Antibody Fv design against a toxin from unclassified Opitutaceae

The target toxin: MSRYHLTPVALADATSIQDYIAQDSPGAAVRWLDALEQLLSRLAENPQMGRPREELRPRLRSIPLGRYVVFYRESKRGVEIIRVLHSARDIQTLFSRS

The starting antibody Fv: VH: EVQLVESGGGLVQPGKSLKLSCEASGFNVDFPHDHWVRQAPGRGLESVAYIGFLGDKKKYADAVKGRFTVSRDNAKNLLFLQMNILKSEDTAMYYCARRIQGKFYWGQGTMVTVSS VL: DIQMTQSPSSLPASLGDRVTINCQASQDVDDLVNWYQQKPGKAPKLLIYYADTLADGVPSRFSGSGSGRDSSFTISSLESEDIGSYYCQQFLLSPVTFGPGTKLEIK

Co-folded model of the target and the binder:
């Protein structure tokens, strides 16, 4: 069965984003997390959906979700979610650290 | 084929403790929003406790704050409600419920009776 | 906490009637409202989620609408199996809260 799995850092990323959105709109935060869950489920069924990001890490892929970008790798039974980051962040610097 | 099954209810004296369990199966569990909801005989539904997907956000109804504690073991797909200092007004059917994308999935309930 | 109210509290109706139950939140809850049917001795059964979306396997005679503070639930043509209690529920903020219920009875 295809599954998605968030690393501890990716789960913390999602939590921080939900909290940030909820400061202005609790309803938007609920809907954003639902949209994330739906996207991750689709990625688990079709891991090749996202754009290759070999320039950042081997076998890394990315896919947008509104103002955010989901970074993931294909795993044996689906996908592993590595990070969920705002598109305006310095992505290259974040991935240059081990 | 998702399923929630509560257990641990029973007859207990006021001031005593009980721990309820809920076993979840068939879910993709990475974003569970889990709830305990109770219903006193002949009464409506009352939310008791909430635990968010990381287990770091917990909320309680005022009537149970300081007495009840919700927790979850994601590796075992178990949700718990520790009930301390039970009172006669805690007598109710206790349901676990899980929200995924707006849908709430419910267990069958476990009855807790607090009586001397 | 967000308080939910429901009207009417009791609803006697005849088979084939169109029935409507109203729900009001103490604050704007957007469309984050669900509706449940409950039979005696049974867990609540989800009928409508996100105010207007029919849950899987629920007959099309059930519908919902609303946003903001006000929402409603409708049975287009009442059937005998629809006897039971109906609850609205907000899930904007935790703890989630329920309306006090509407008892639907065939007269």
């Amino acid at each position: 069965m295809s599954r998605y799995h968030l690393t501890p850092v990716a789960l913390a990323d999602a939590t921080s984003i939900q909290d940030y959105i909820a400061q202005d709109s609790p309803g938007a935060a609920v809907r954003w997390l639902d949209a994330l869950e739906q996207l991750l489920s689709r990625l688990a069924e079709n891991p090749q959906m996202g754009r290759p990001r070999e320039e950042l890490r081997p076998r890394l892929r990315s896919i947008p979700l509104g103002r955010y970008v989901v970074f993931y790798r294909e795993s044996k039974r689906g996908v592993e979610i590595i990070r969920v980051l705002h598109s305006a962040r310095d992505i290259q610097t974040l991935f240059s650290r081990s | 084929e998702v399923q929630l099954v509560e257990s641990g209810g029973g007859l207990v004296q006021p001031g005593k403790s009980l721990k309820l369990s809920c076993e979840a199966s068939g879910f993709n569990v990475d974003f569970p929003h889990d709830h305990w909801v109770r219903q006193a005989p002949g009464r409506g539904l009352e939310s008791v406790a909430y635990i968010g997907f990381l287990g770091d956000k917990k909320k309680y109804a005022d009537a149970v704050k300081g007495r009840f504690t919700v927790s979850r073991d994601n590796a075992k797909n178990l949700l718990f409600l520790q009930m301390n200092i039970l009172k006669s007004e805690d007598t109710a059917m206790y349901y676990c419920a899980r929200r995924i994308q707006g849908k709430f999935y419910w267990g069958q309930g476990t009855m807790v009776t607090v009586s001397s | 906490d967000i308080q939910m109210t429901q009207s009417p509290s009791s609803l006697p109706a005849s088979l084939g009637d169109r029935v409507t139950i109203n729900c009001q939140a103490s604050q704007d809850v957007d469309d984050l409202v669900n509706w449940y049917q409950q039979k005696p001795g049974k867990a609540p059964k989800l009928l409508i989620y996100y105010a207007d979306t029919l849950a899987d396997g629920v007959p099309s005679r059930f519908s919902g609408s609303g946003s903001g503070r006000d929402s409603s639930f409708t049975i287009s043509s009442l059937e005998s199996e629809d006897i039971g209690s109906y609850y609205c529920q907000q899930f904007l903020l935790s703890p989630v809260t329920f309306g006090p219920g509407t008892k639907l009875e065939i007269k």

The site lay across the toxin's helices and an N-terminal strand. Below, binder residues are labelled heavy or light and numbered sequentially along each chain, and unlabelled residues belong to the target. At the start, heavy F31, F53 and L54 covered a hydrophobic patch around target L11 and L33. The light chain met P26, V30 and the charged residues R31 and D34. All structures, and all verdicts on whether binding rose, fell or held, were computed rather than measured. Each trial modified the template, meaning the best design so far.

Trial 1. Heavy F31Y + light D30E was predicted to be harmless but no help, so the template stayed. Heavy F31 had touched L6, L11, L33, L36 and E37, whereas the more polar tyrosine kept only L11. Light E30 preserved the salt bridge to R31, and light Y50 gained packing there. The contacts did not explain why the lost packing cost so little.

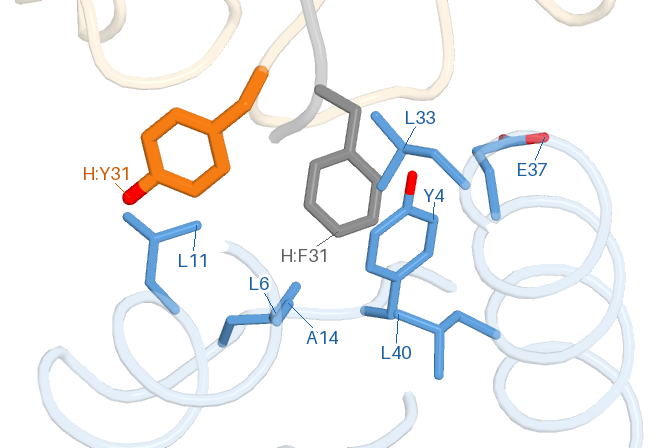
Heavy F31Y near target L6, L11, L33 and E37, with the old side chain gray, the new one orange and target residues blue. Each close-up shows one of several predicted models, with close polar atoms joined by dashes; a bond that most other predictions lack is treated as absent in the text.

Trial 2. With light Y50A + light F91L, the modelled interface deteriorated. Alanine could not replace the tyrosine's hydrogen bond to D34, and leucine hardly reached V30, which phenylalanine had covered. Heavy Q101 also lost its packing against D34. Both smaller side chains probably left useful surface uncovered.

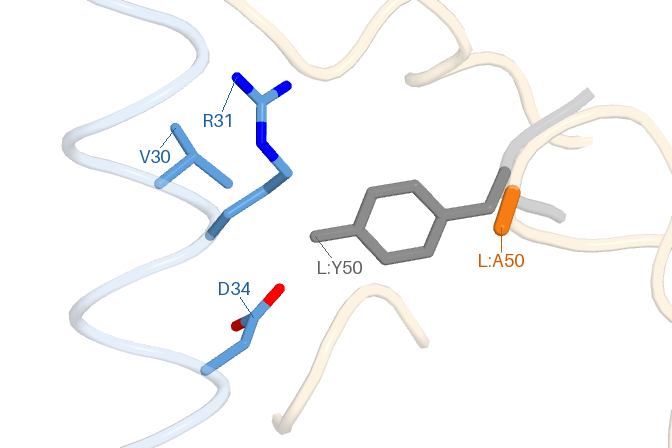
Light Y50A beside target V30, R31 and D34.

Trial 3. Heavy N28Y + heavy F53P + light L92P was predicted to be harmful. Heavy F53 had rested against L11, T15 and L33, but proline only grazed L11, a plausible source of the decline. Heavy position 28 shifted from Y4 to R3, while light P92 kept the contact with P26.

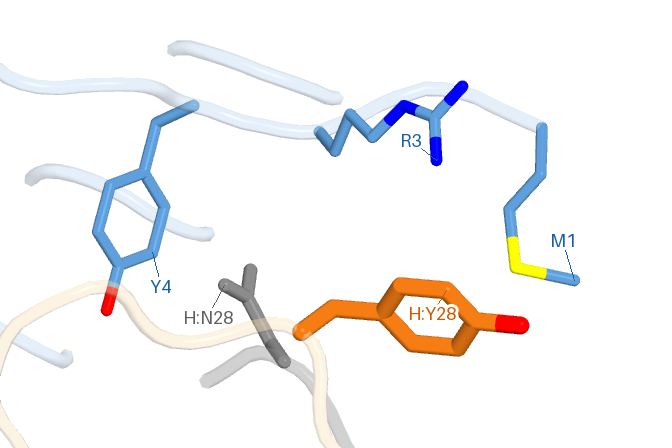
Heavy N28Y with target M1, R3 and Y4.

Trial 4. Heavy F31Y + heavy H33Q was predicted to be helpful and became the template. The tyrosine gave up L33, L36 and E37, kept L6 and L11, and added packing and a hydrogen bond with H5. Nearby, heavy V29 reached Y4 and heavy D30 formed a salt bridge with R3. Heavy position 33 made only marginal contact before and after. Since the same tyrosine brought no gain in trial 1, its effect probably depended on the accompanying substitution.

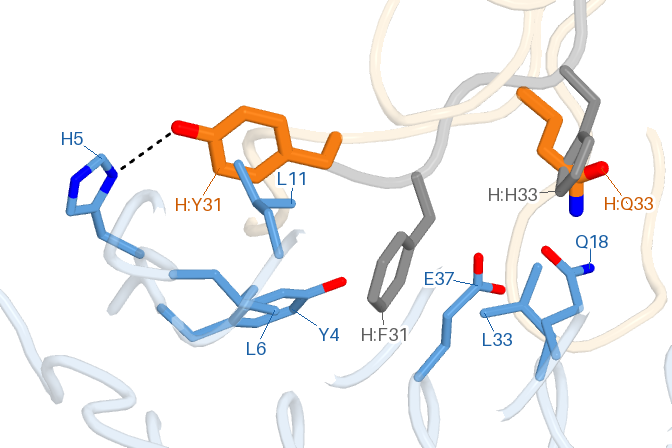
Heavy F31Y + heavy H33Q among target H5, L6, L11 and L33.

Trial 5. Heavy F27I + heavy R99P + light D31Y was predicted to be very harmful. No reliable pose emerged, so new contacts could not be read. Heavy F27 had only brushed M1, but heavy R99 and light D31 had formed salt bridges with D34 and R31, respectively. Removing both charges, and constraining CDR-H3 with proline, may have been responsible.

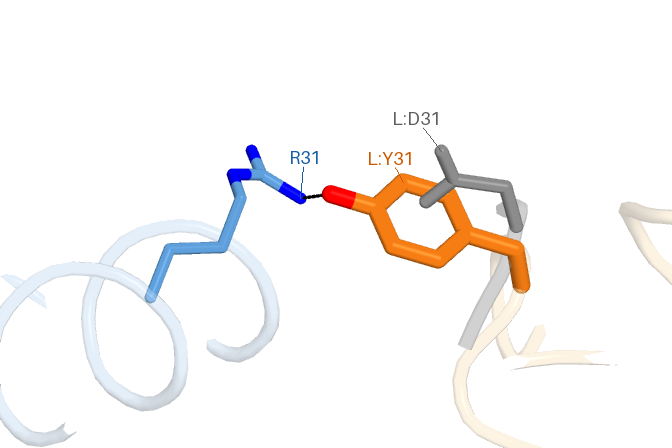
Light D31Y next to target R31.

Trial 6. Heavy R99K + heavy I100F improved the modelled interface and was carried forward. Lysine retained the salt bridge to D34, and phenylalanine lay against E37, which isoleucine had scarcely reached. Heavy Q101 gained hydrogen bonds to S41 and the E37 backbone, although heavy Y31 lost its bond to H5 and its packing against L6. The larger ring probably seated CDR-H3 more fully on the helix.

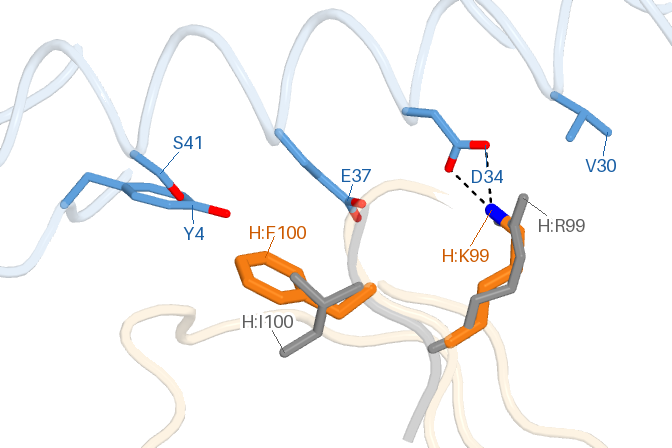
Heavy R99K + heavy I100F with target Y4, D34, E37 and S41.

Trial 7. After heavy F53N + heavy G102Y + light D31W, the modelled interface deteriorated sharply. Asparagine lost the ring's packing against L11 and L33, and tryptophan could not form the salt bridge to R31. Heavy Y102 leaned on D34 and Q38, but glycine's backbone hydrogen bond to D34 disappeared. Added bulk apparently did not repay these losses.

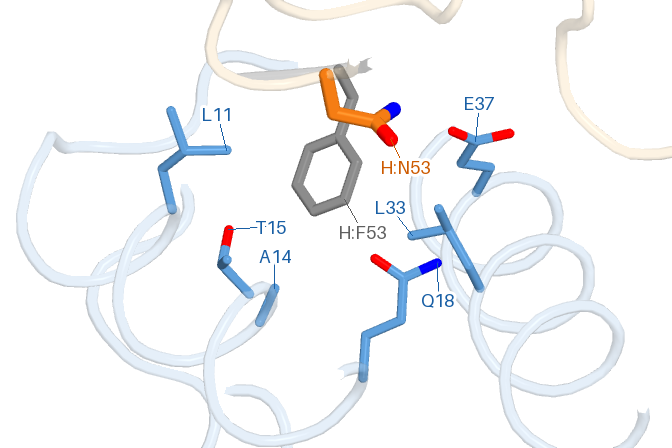
Heavy F53N near target L11, A14, Q18 and L33.

Trial 8. Heavy N28A + heavy Q101A + light T53K was predicted to be helpful and gave a new template. Heavy N28 had been lying against M1 and R3, whereas alanine packed against Y4 and bonded to it backbone to backbone. Heavy A101 lost glutamine's bonds to S41 and the E37 backbone, but still touched E37 and Q38 and bonded to both through its own backbone. Small side chains may have let the main chain approach more closely. Light position 53 made no stable contact in either form.

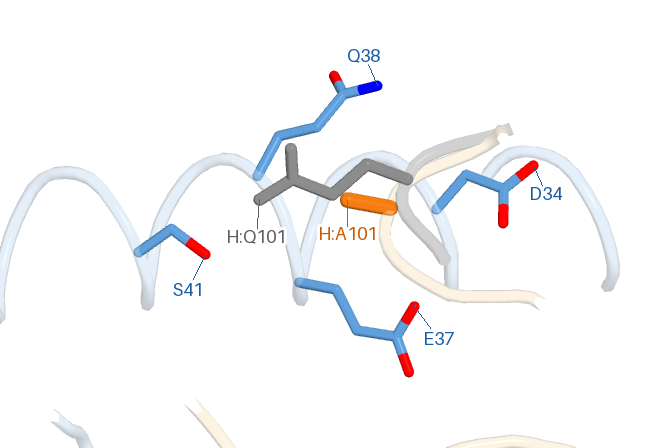
Heavy Q101A beside target D34, E37, Q38 and S41.

Trial 9. The modelled interface deteriorated with heavy A28V + heavy F100K + heavy A101S. Valine touched R3 and Y4 but lost the backbone pairing, and heavy F27 and D30 lost their bonds to target R3. Lysine gave up the ring's packing against Y4 and E37, while serine kept the backbone bond to E37 but not to Q38. Branched valine may have fitted poorly against the strand.

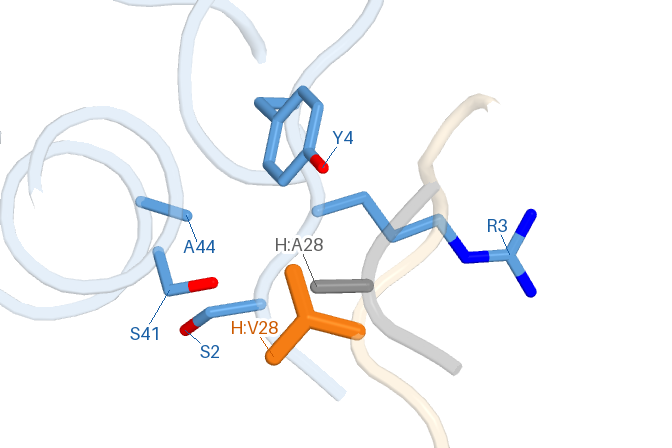
Heavy A28V with target S2, R3 and Y4.

Trial 10. Heavy F53Q + heavy L54R + light F91W was predicted to be harmful. Glutamine kept L33 and gained a hydrogen bond to Q18, but lost L11 and A14. Arginine still touched L11 and T15, and tryptophan still covered V30. Elsewhere, heavy A101 and light L93 lost packing. Polar side chains probably suited the hydrophobic patch less well, even where contact persisted.

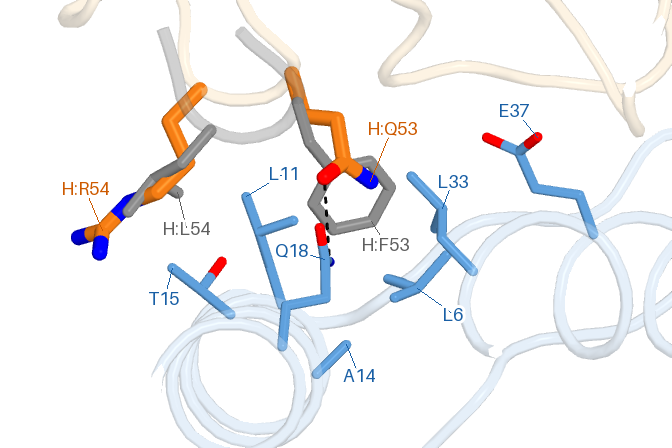
Heavy F53Q + heavy L54R among target L11, A14, T15, Q18 and L33.

Trial 11. With heavy F27D + light L32Q, the modelled interface deteriorated. Heavy position 27 lost its backbone bond to R3, and the pairing of heavy A28 with Y4 and the salt bridge from heavy D30 to R3 went too. Light Q32 kept leucine's contact with V30 and added a bond to the G27 backbone, so the loosened strand seemed the likelier cause.

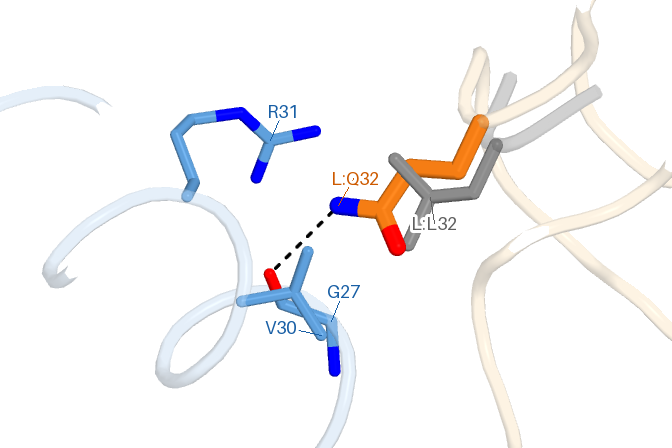
Light L32Q near target G27, V30 and R31.

Trial 12. Light Y50F + light L92E was predicted to be strongly harmful. Phenylalanine lay against R31 and D34 but lacked the hydroxyl that had bonded to D34. Glutamate touched P26 as leucine had, though a charge beside that nonpolar ring was probably costly. Heavy A28 and heavy A101 also lost contacts.

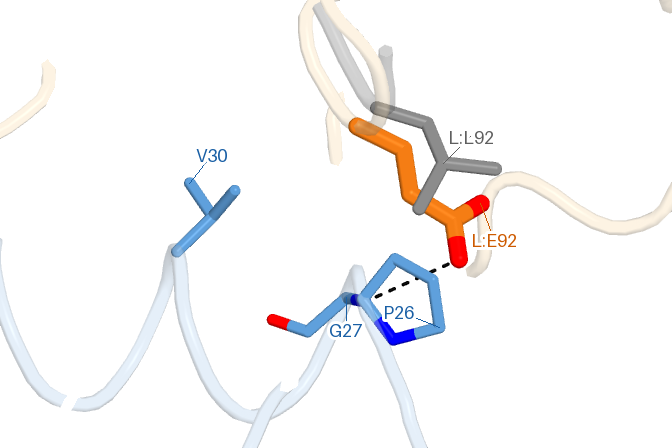
Light L92E beside target P26, G27 and V30.

Trial 13. Light D30E + light L32V + light Y50L was predicted to be harmful. Unlike in trial 1, light E30 left R31, bonding instead to S25 and the G27 backbone. Valine kept the contact with V30. Light L50 lost the bond to D34 and only skimmed R31. Light Y49 took up a bond to D34, which did not rescue the combination.

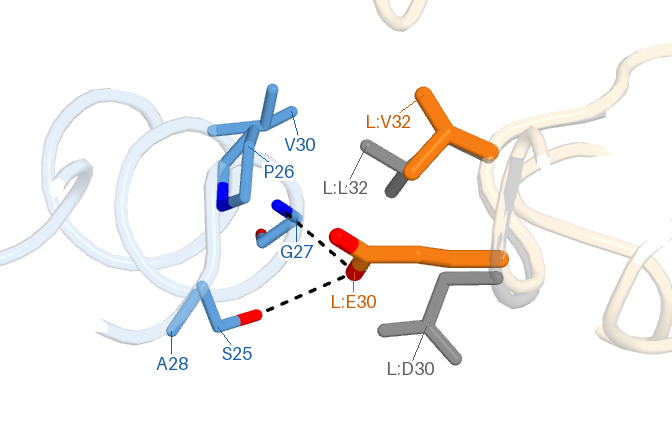
Light D30E + light L32V near target S25, G27 and V30, with the old binder overlaid on the new pose.

Trial 14. The modelled interface deteriorated greatly with heavy Y31E + heavy F100Y + light Y50F. In this template, heavy Y31 bonded to H5 and the L6 backbone and rested on L11, whereas glutamate merely grazed L11. Light F50 again lost the bond to D34. These losses apparently outweighed any benefit from heavy Y100, which kept the packing against Y4 and E37 and added a bond to S41.

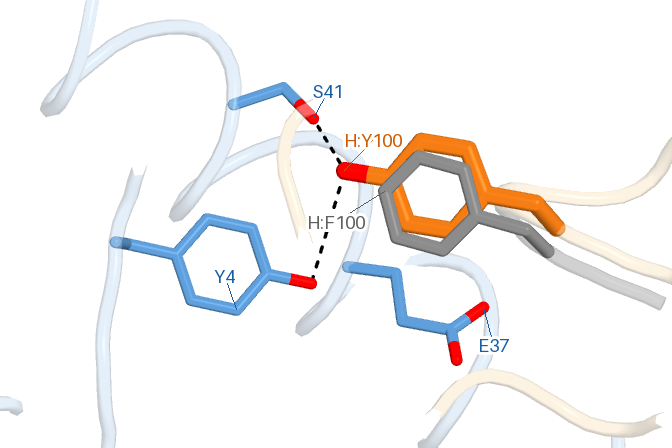
Heavy F100Y with target Y4, E37 and S41.

Trial 15. Light D30N + light Y50F was predicted to be harmful. Neutral asparagine lost the salt bridge to R31, and phenylalanine stayed against R31 without bonding to D34. Both substitutions roughly preserved shape and no other contacts changed, which suggested that the charge, the hydroxyl or both mattered.

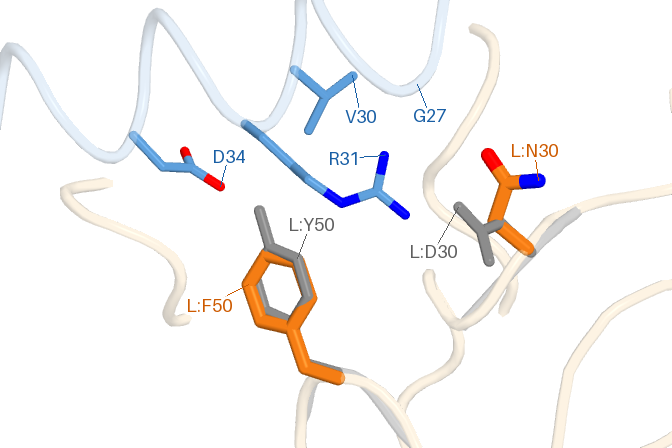
Light D30N + light Y50F among target G27, V30, R31 and D34.

Trial 16. With heavy K99N + light L92Y, the modelled interface deteriorated severely. Short, neutral asparagine lost the salt bridge to D34, and heavy A101 lost its packing against E37 and its bond to Q38. Tyrosine kept P26 and added G27, so the missing positive charge was the more plausible cause.

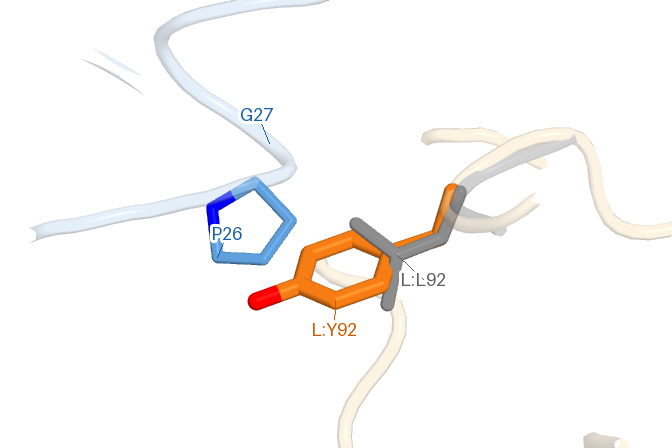
Light L92Y next to target P26 and G27.

The best design was the template from trial 8, which was predicted to bind far better than the start. It carried heavy N28A + F31Y + H33Q + R99K + I100F + Q101A, together with light T53K.

Its sequence: VH: EVQLVESGGGLVQPGKSLKLSCEASGFAVDYPQDHWVRQAPGRGLESVAYIGFLGDKKKYADAVKGRFTVSRDNAKNLLFLQMNILKSEDTAMYYCARKFAGKFYWGQGTMVTVSS VL: DIQMTQSPSSLPASLGDRVTINCQASQDVDDLVNWYQQKPGKAPKLLIYYADKLADGVPSRFSGSGSGRDSSFTISSLESEDIGSYYCQQFLLSPVTFGPGTKLEIK

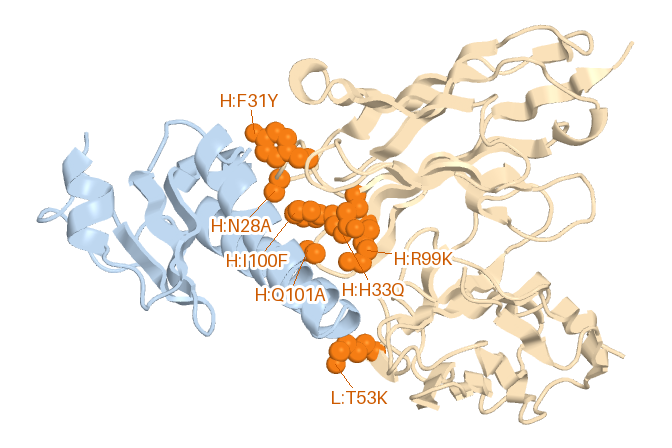
The whole final complex, with the target pale blue, the binder pale orange and side chains that differ from the start as orange spheres.

Because substitutions always came in groups, the preferences of single positions remained inferences. The predictions favored complementary charges: lysine or arginine at heavy 99 facing D34, and aspartates at light 30 and 31 facing R31. They also favored tyrosine at light 50, whose ring met R31 while its hydroxyl bonded to D34. Heavy K57 paired with D19 but was never varied.

On the nonpolar surfaces, the predictions favored heavy F53 and heavy L54 over the L11 patch, light L32 and light F91 over V30, and leucines at light 92 and 93 against P26. Aromatic rings suited heavy 31, where tyrosine also bonded to the strand, and heavy 100, against Y4 and E37. Small residues were favored at heavy 28, 101 and 102, where the backbone made the hydrogen bonds, while heavy F27 and heavy D30 held R3. The predictions disfavored combinations that neutralized the salt bridges, removed the hydroxyl of light Y50, put polar or charged side chains on the nonpolar patches, or disturbed the backbone pairing with Y4.